# A minibinder against a DUF309 protein

The binder covered a helical surface of a DUF309 domain-containing protein from Candidatus Kryptonia, where aromatic and aliphatic side chains lay beside a stretch of acidic ones.

Target sequence: MSIDRFLKGVQEFNSELFFECHDTLEEIWNEERNPEIKKFYHGLIHIAVGFYHLTNLNFRGATSQLKKAIAKLNDYPEIYMNVKLSELLSEVKLWLEKIENTPPNENFNFENLPKIKLVDKNENR

Starting binder, 63 residues: SPDPEEIYRAFLETGDPAEMREQLLDLYERTGGPAEVYKVKKLAKGKNPAAALVVSRVMIELH

Folding the sequences together gives this model.
Amino acid sequence: MSIDRFLKGVQEFNSELFFECHDTLEEIWNEERNPEIKKFYHGLIHIAVGFYHLTNLNFRGATSQLKKAIAKLNDYPEIYMNVKLSELLSEVKLWLEKIENTPPNENFNFENLPKIKLVDKNENR
Amino acid sequence: SPDPEEIYRAFLETGDPAEMREQLLDLYERTGGPAEVYKVKKLAKGKNPAAALVVSRVMIELH
Repeated sequence: MSIDRFLKGVQEFNSELFFECHDTLEEIWNEERNPEIKKFYHGLIHIAVGFYHLTNLNFRGATSQLKKAIAKLNDYPEIYMNVKLSELLSEVKLWLEKIENTPPNENFNFENLPKIKLVDKNENR
Repeated sequence: SPDPEEIYRAFLETGDPAEMREQLLDLYERTGGPAEVYKVKKLAKGKNPAAALVVSRVMIELH
């Protein structure tokens, strides 16, 4: 049951429905009792909220949230809870750098926002 | 200091999202976390989309 909700949150994130993604992940996060797993979900919530702020032109809010995500998730394994996590964090770090290095008066390119990728049953990574 | 049910009922009477936001922020501070705030969302879910949205907007700011 909770795996179905997690997959919904992933699909929402990958569809750039970041507000919806954060709502879905919050339900899971609030119910989680294992501190390590709870922190993992909170890190993903920070990513979703960061990109929500970014796409709403709140660059300060985006920066703050993406930094919190990196701080929480940096010590997790490359793959955690079937998420290709190090790949996701690499994209988040690139987006954070892009936000921090774009002057306030320049057009910001919102193309190719990150996707959460899951391991398939047939993958051995 | 109103509990989750009183906050939800106040919104049903006033429809005032700014007042509800203030009450939710106070509830979060008084109770030290999101658990009591989320009870308000559970009360609203499926019944009052506007109230549920206020809760969701407060939570997105608290992370």

All complexes described here were modeled, and every binding outcome is a prediction rather than a measurement. Each candidate added mutations to the incumbent, the best design up to that point, and was compared with it.

## I60S

I60, on the binder's fourth helix, packed against target F19, H22, V49 and Y52. With serine there, the candidate ranked far lower and had no reliable pose. A small, polar side chain probably left this largely nonpolar patch poorly covered.

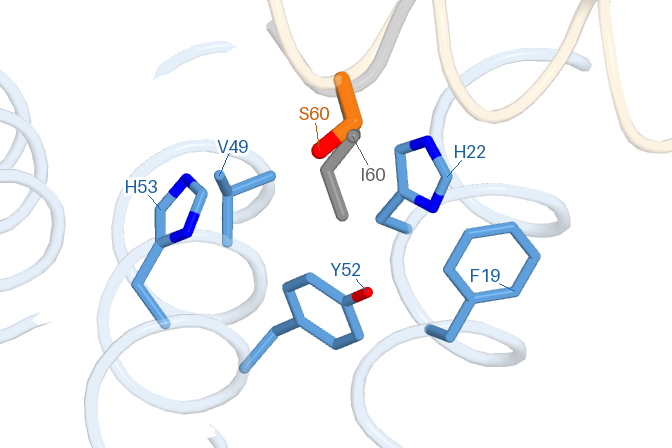
I60S near target F19, H22, V49, Y52 and H53, overlaid on the earlier pose, with the old side chain gray, the new one orange and target residues blue. Here and below, any dashes link polar atoms that lie close in one sampled model; a bond that most other predictions lack is treated as absent in the text.

## Y38A

On the binder's third helix, Y38 rested against target E27 and N30. Alanine was predicted to impair binding, and the binder's placement became uncertain. Removing the ring likely took away a broad packing surface.

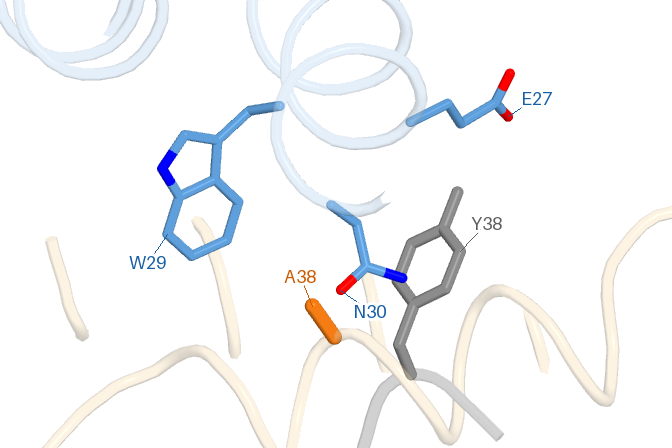
Y38A with target E27, W29 and N30.

## R57P

Binder R57 lay against target F19. The change to proline was computed to be unfavorable, and no trustworthy pose emerged. Proline lacks both arginine's reach and a backbone NH, so it may have lost the contact and distorted the fourth helix.

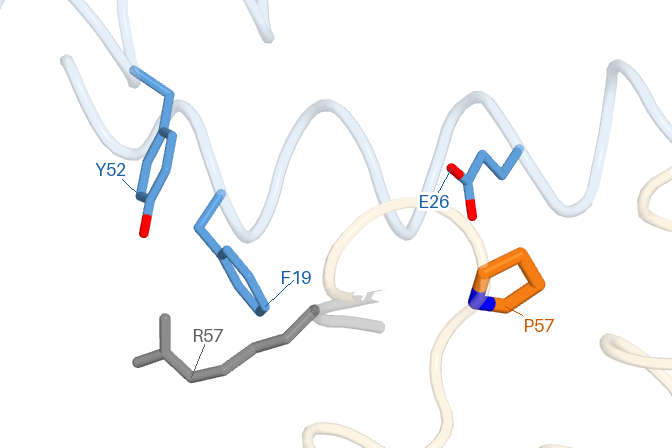
R57P overlaid on the earlier pose, with target F19, E26 and Y52.

## M59K/H63F

Binder M59 packed on target E26. The binder's terminal H63 hydrogen-bonded to target E26 and H42, packed against E26, W29 and I45, and made a backbone hydrogen bond with K68. Together, the mutations were expected to reduce affinity sharply, and the pose was unresolved. Phenylalanine cannot make histidine's side-chain hydrogen bonds, though lysine may also have contributed.

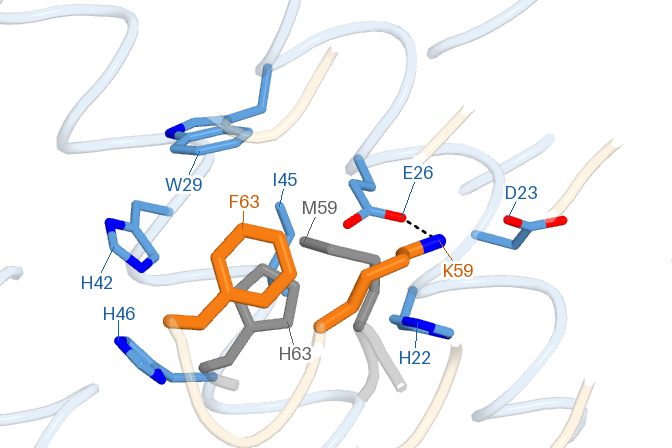
M59K/H63F with target H22, D23, E26, W29, H42, I45 and H46.

## L53F/E61R

In the binder's fourth helix, L53 touched target F19, while E61 had no steady partner. This candidate ranked lower and lacked a dependable pose. The larger ring may have crowded F19, but its effect could not be separated from the charge reversal.

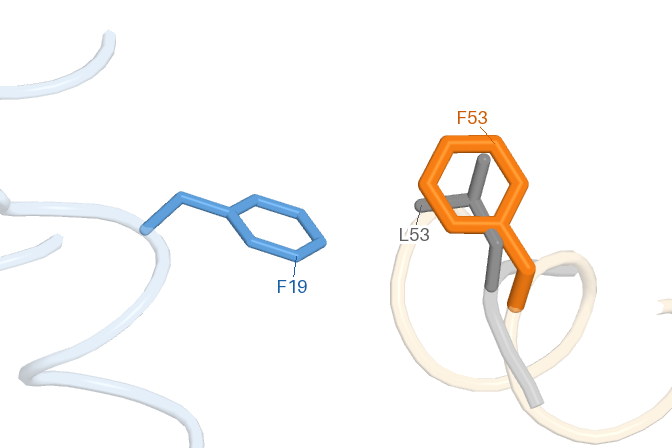
L53F beside target F19.

## I60Q

Glutamine replaced the binder's I60, which covered target F19, H22, V49 and Y52. The prediction was for greatly impaired binding, with no settled placement. Glutamine is much longer than serine, which suggested that size could not compensate for polarity here.

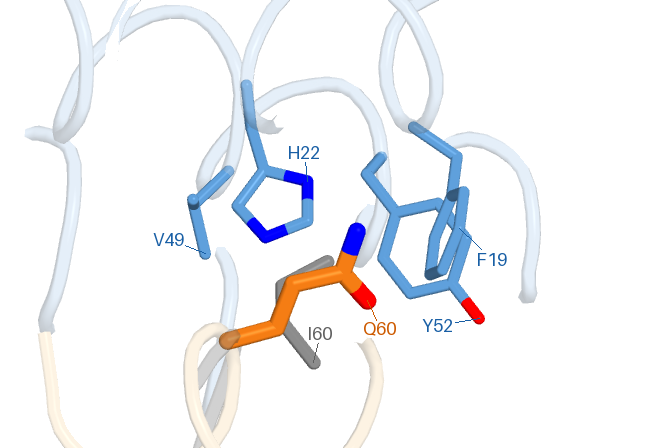
I60Q overlaid on the earlier pose, with target F19, H22, V49 and Y52.

## H63S

This mutation changed only the binder's H63, whose side chain hydrogen-bonded to target E26 and H42 and packed near W29 and I45. It was computed to be highly unfavorable, leaving the pose in doubt. Serine can hydrogen-bond, but was probably too short to bridge these partners or replace the ring's packing.

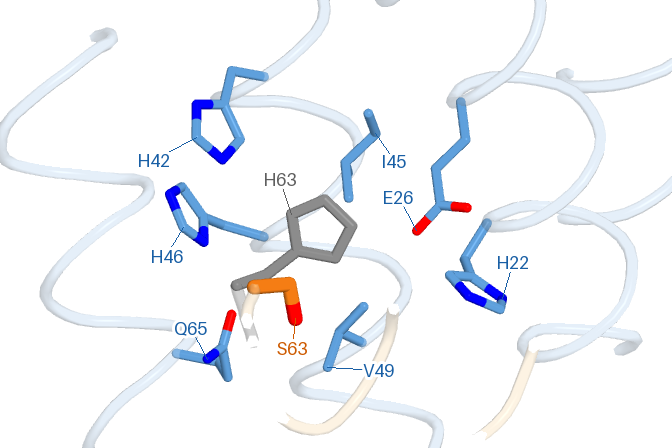
H63S overlaid on the earlier pose, with target H22, E26, H42, I45, H46, V49 and Q65.

## S56M

Binder S56 sat against target F19 and hydrogen-bonded to D23. Methionine ranked far below the incumbent and gave no credible pose. It removed the hydroxyl and likely forced extra bulk into a tight space.

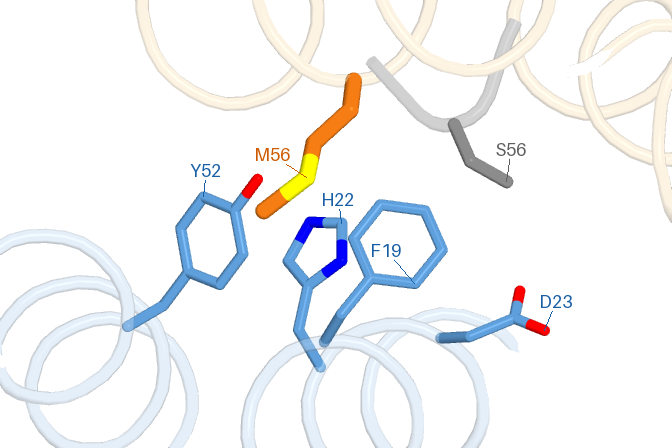
S56M with target F19, H22, D23 and Y52.

## K45N/M59Y

K45, in a binder loop, formed a salt bridge with target E27, and binder M59 leaned on target E26. A large loss of affinity was expected for the pair, and the binder could not be placed reliably. Asparagine lacks lysine's charge and tyrosine is less adaptable than methionine, so either could have been responsible.

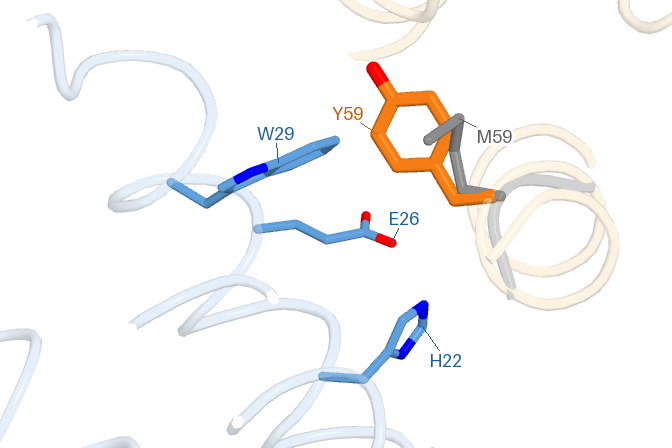
M59Y overlaid on the earlier pose, with target H22, E26 and W29.

## P34L

P34, in the binder's third helix, packed on target W29. Leucine was predicted to improve binding, and this candidate replaced the starting design as incumbent. L34 kept the same partner, and its longer nonpolar side chain plausibly covered the tryptophan ring better.

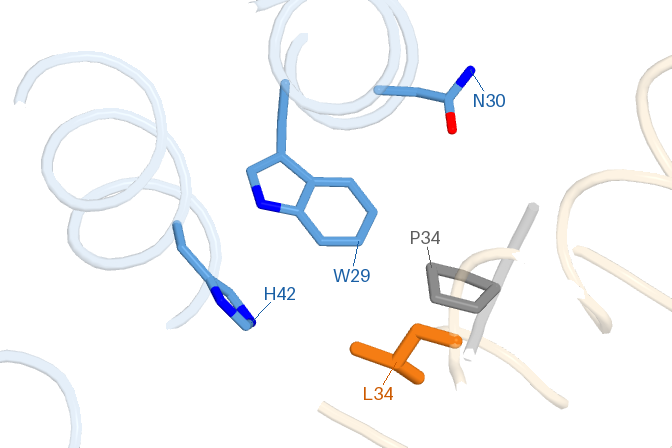
P34L with target W29, N30 and H42.

## K42R

Binder K42 only grazed target N30. Arginine ranked about level with the incumbent and was not kept. Its contact with N30 was just as faint, as might be expected of a like-charged swap at the interface's edge.

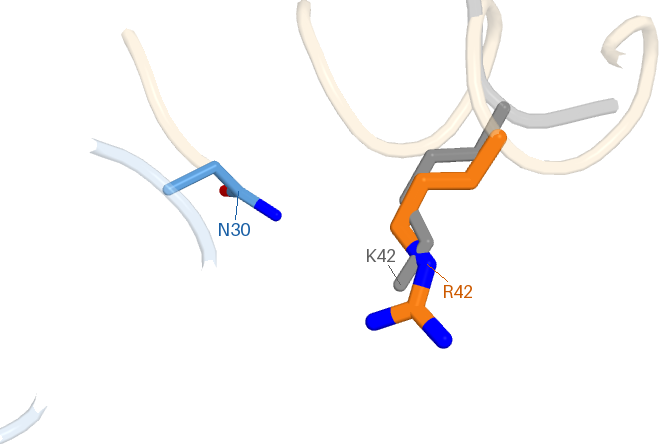
K42R beside target N30.

## I60E

Glutamate took the place of binder I60, against target F19, H22, V49 and Y52. The candidate ranked much lower, with no convincing pose. Burying a carboxylate here would probably cost favorable interactions with water and offer little in return.

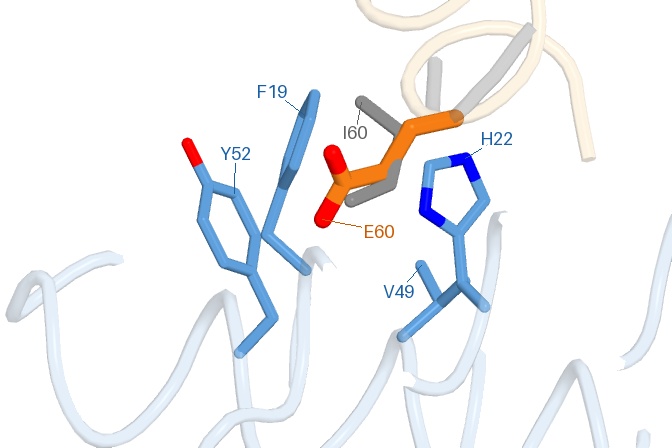
I60E overlaid on the earlier pose, with target F19, H22, V49 and Y52.

## K42W

Tryptophan replaced binder K42, which brushed target N30. Predicted binding was essentially unchanged, and the incumbent stayed. W42 made no lasting target contact, although binder Y38 now packed on target E26. The position appeared to matter little to the interface.

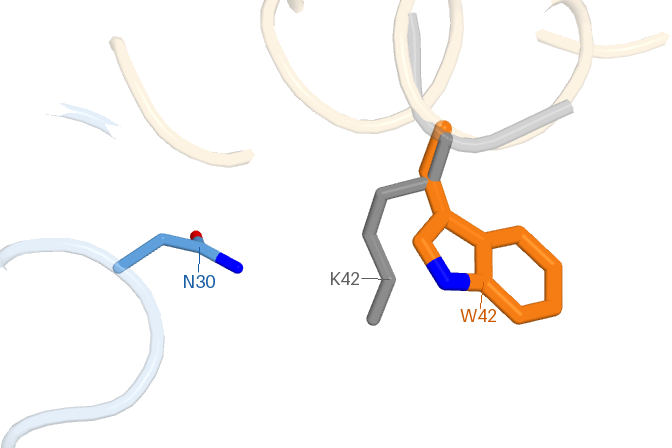
K42W beside target N30.

## A35E

A35, on the binder's third helix, had no consistent contact with the target. Glutamate was expected to enhance affinity, and it joined P34L in the incumbent. E35 packed on target W29 and formed a salt bridge with target K38, while binder Y38 gained contact with target E26. The likely advantage was a side chain long enough to lie along the ring and reach an opposite charge.

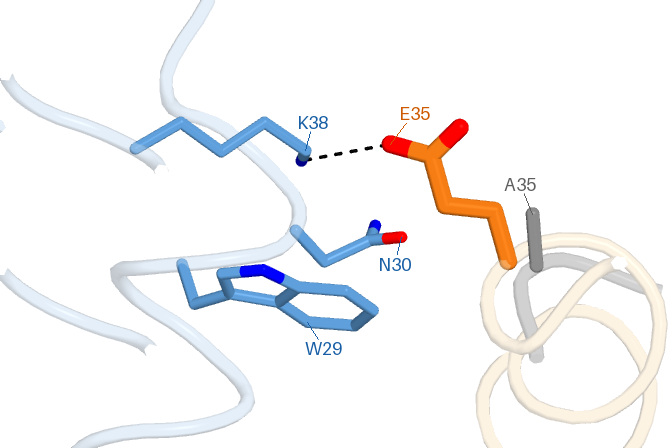
A35E with target W29, N30 and K38.

## K45M/I60T

These mutations altered the binder's K45, salt-bridged to target E27, and its I60, packed on target F19, H22, V49 and Y52. The combination was computed to be strongly unfavorable, and its pose was uncertain. Threonine fitted the pattern of polar replacements at position 60, but the lost charge at position 45 may have mattered too.

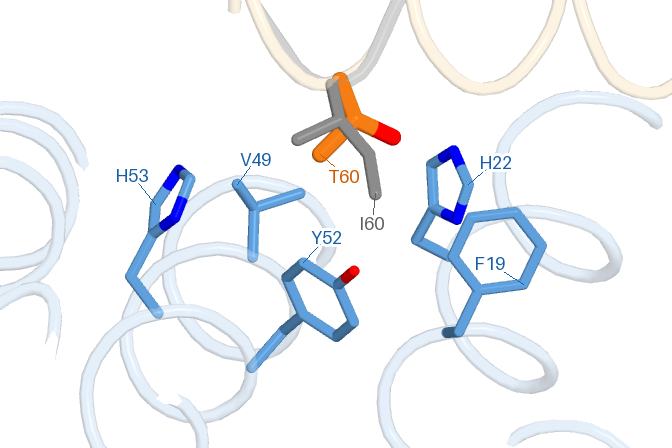
I60T overlaid on the earlier pose, with target F19, H22, V49, Y52 and H53.

## E61D

Binder E61 had no stable target contact. Shortening it to aspartate was computed to be roughly neutral and was not carried forward. D61 kept the charge and likewise found no partner.

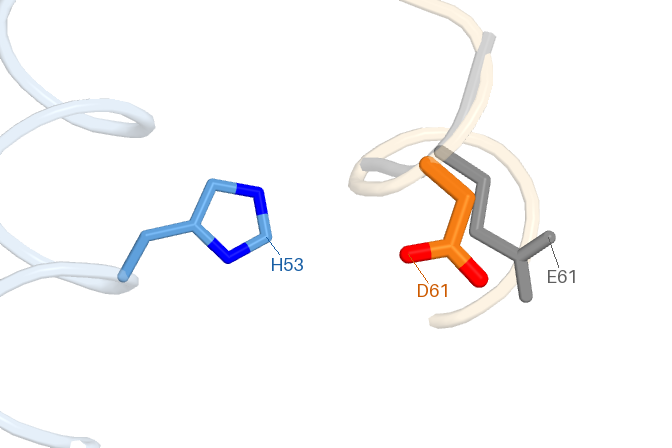
E61D near target H53.

## E19R/I60L

E19, on the binder's second helix, made no steady target contact, whereas binder I60 lay on target F19, H22, V49 and Y52. The candidate ranked higher, and both mutations entered the incumbent. R19 remained out of contact, and L60 kept isoleucine's partners. Leucine's different branching might have fitted better, or arginine might have acted indirectly through charge or the fold. The unchanged contacts did not explain the gain, and neither mutation was tested alone.

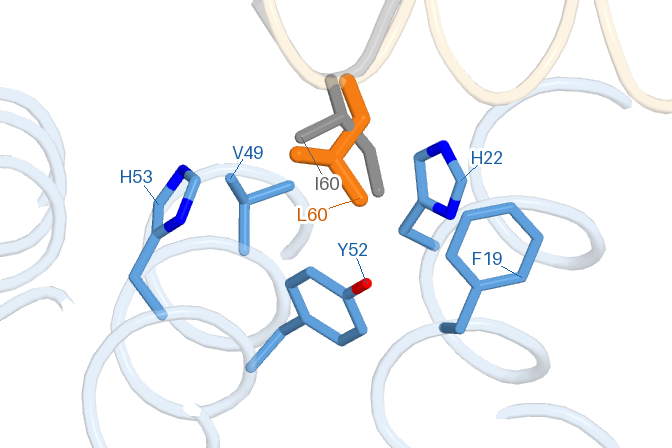
I60L with target F19, H22, V49, Y52 and H53.

## Y38V

In the incumbent, binder Y38 packed on target E26 and N30. Valine was predicted to impair binding and was dropped. V38 touched the same residues but, like alanine, probably offered less surface than the tyrosine ring.

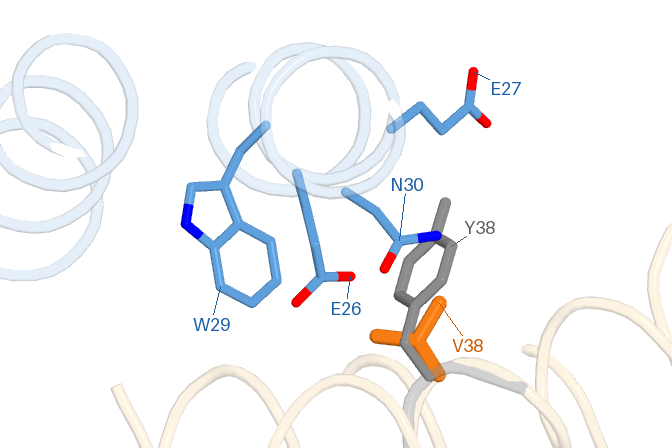
Y38V with target E26, E27, W29 and N30.

## The final design

The best design carried E19R/P34L/A35E/I60L. It ranked far higher than the starting binder, and its interface was modeled with confidence.

Final sequence: SPDPEEIYRAFLETGDPARMREQLLDLYERTGGLEEVYKVKKLAKGKNPAAALVVSRVMLELH

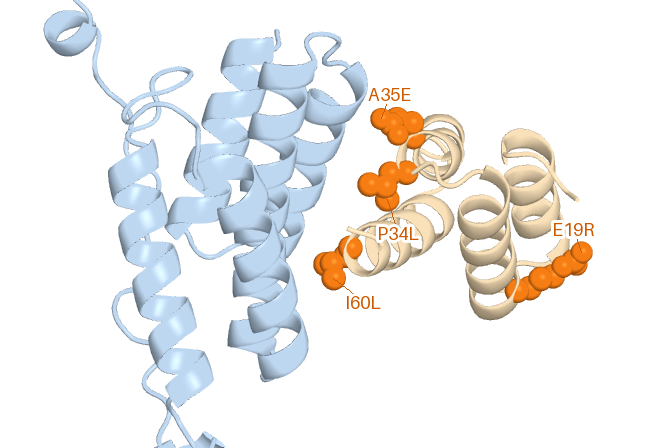
The whole final complex, with the target pale blue, the binder pale orange and side chains that differ from the start as orange spheres.

## What this target wants from a binder

The predictions favored an aliphatic side chain at binder position 60, covering target F19, H22, V49 and Y52. Leucine and isoleucine suited it, while every candidate with a polar or charged residue there ranked far lower. Binder L53 and R57 added packing on target F19, and the small S56 supplied a hydrogen bond to target D23.

Around target W29, the models preferred leucine at binder position 34 and glutamate at 35, the latter pairing with target K38. Along the acidic stretch, they favored histidine at binder position 63, bonded to target E26 and H42, and tyrosine at 38, against target E26 and N30. The binder also retained M59 on target E26, and salt bridges from K41 and K45 to target D23 and E27, though none of these residues was changed alone.

The predictions argued against polarity at binder position 60, small side chains at 38 or 63, bulk at 56 and proline at 57. Binder position 42 tolerated very different side chains, and 61 accepted a shorter acid, with no computed gain at either.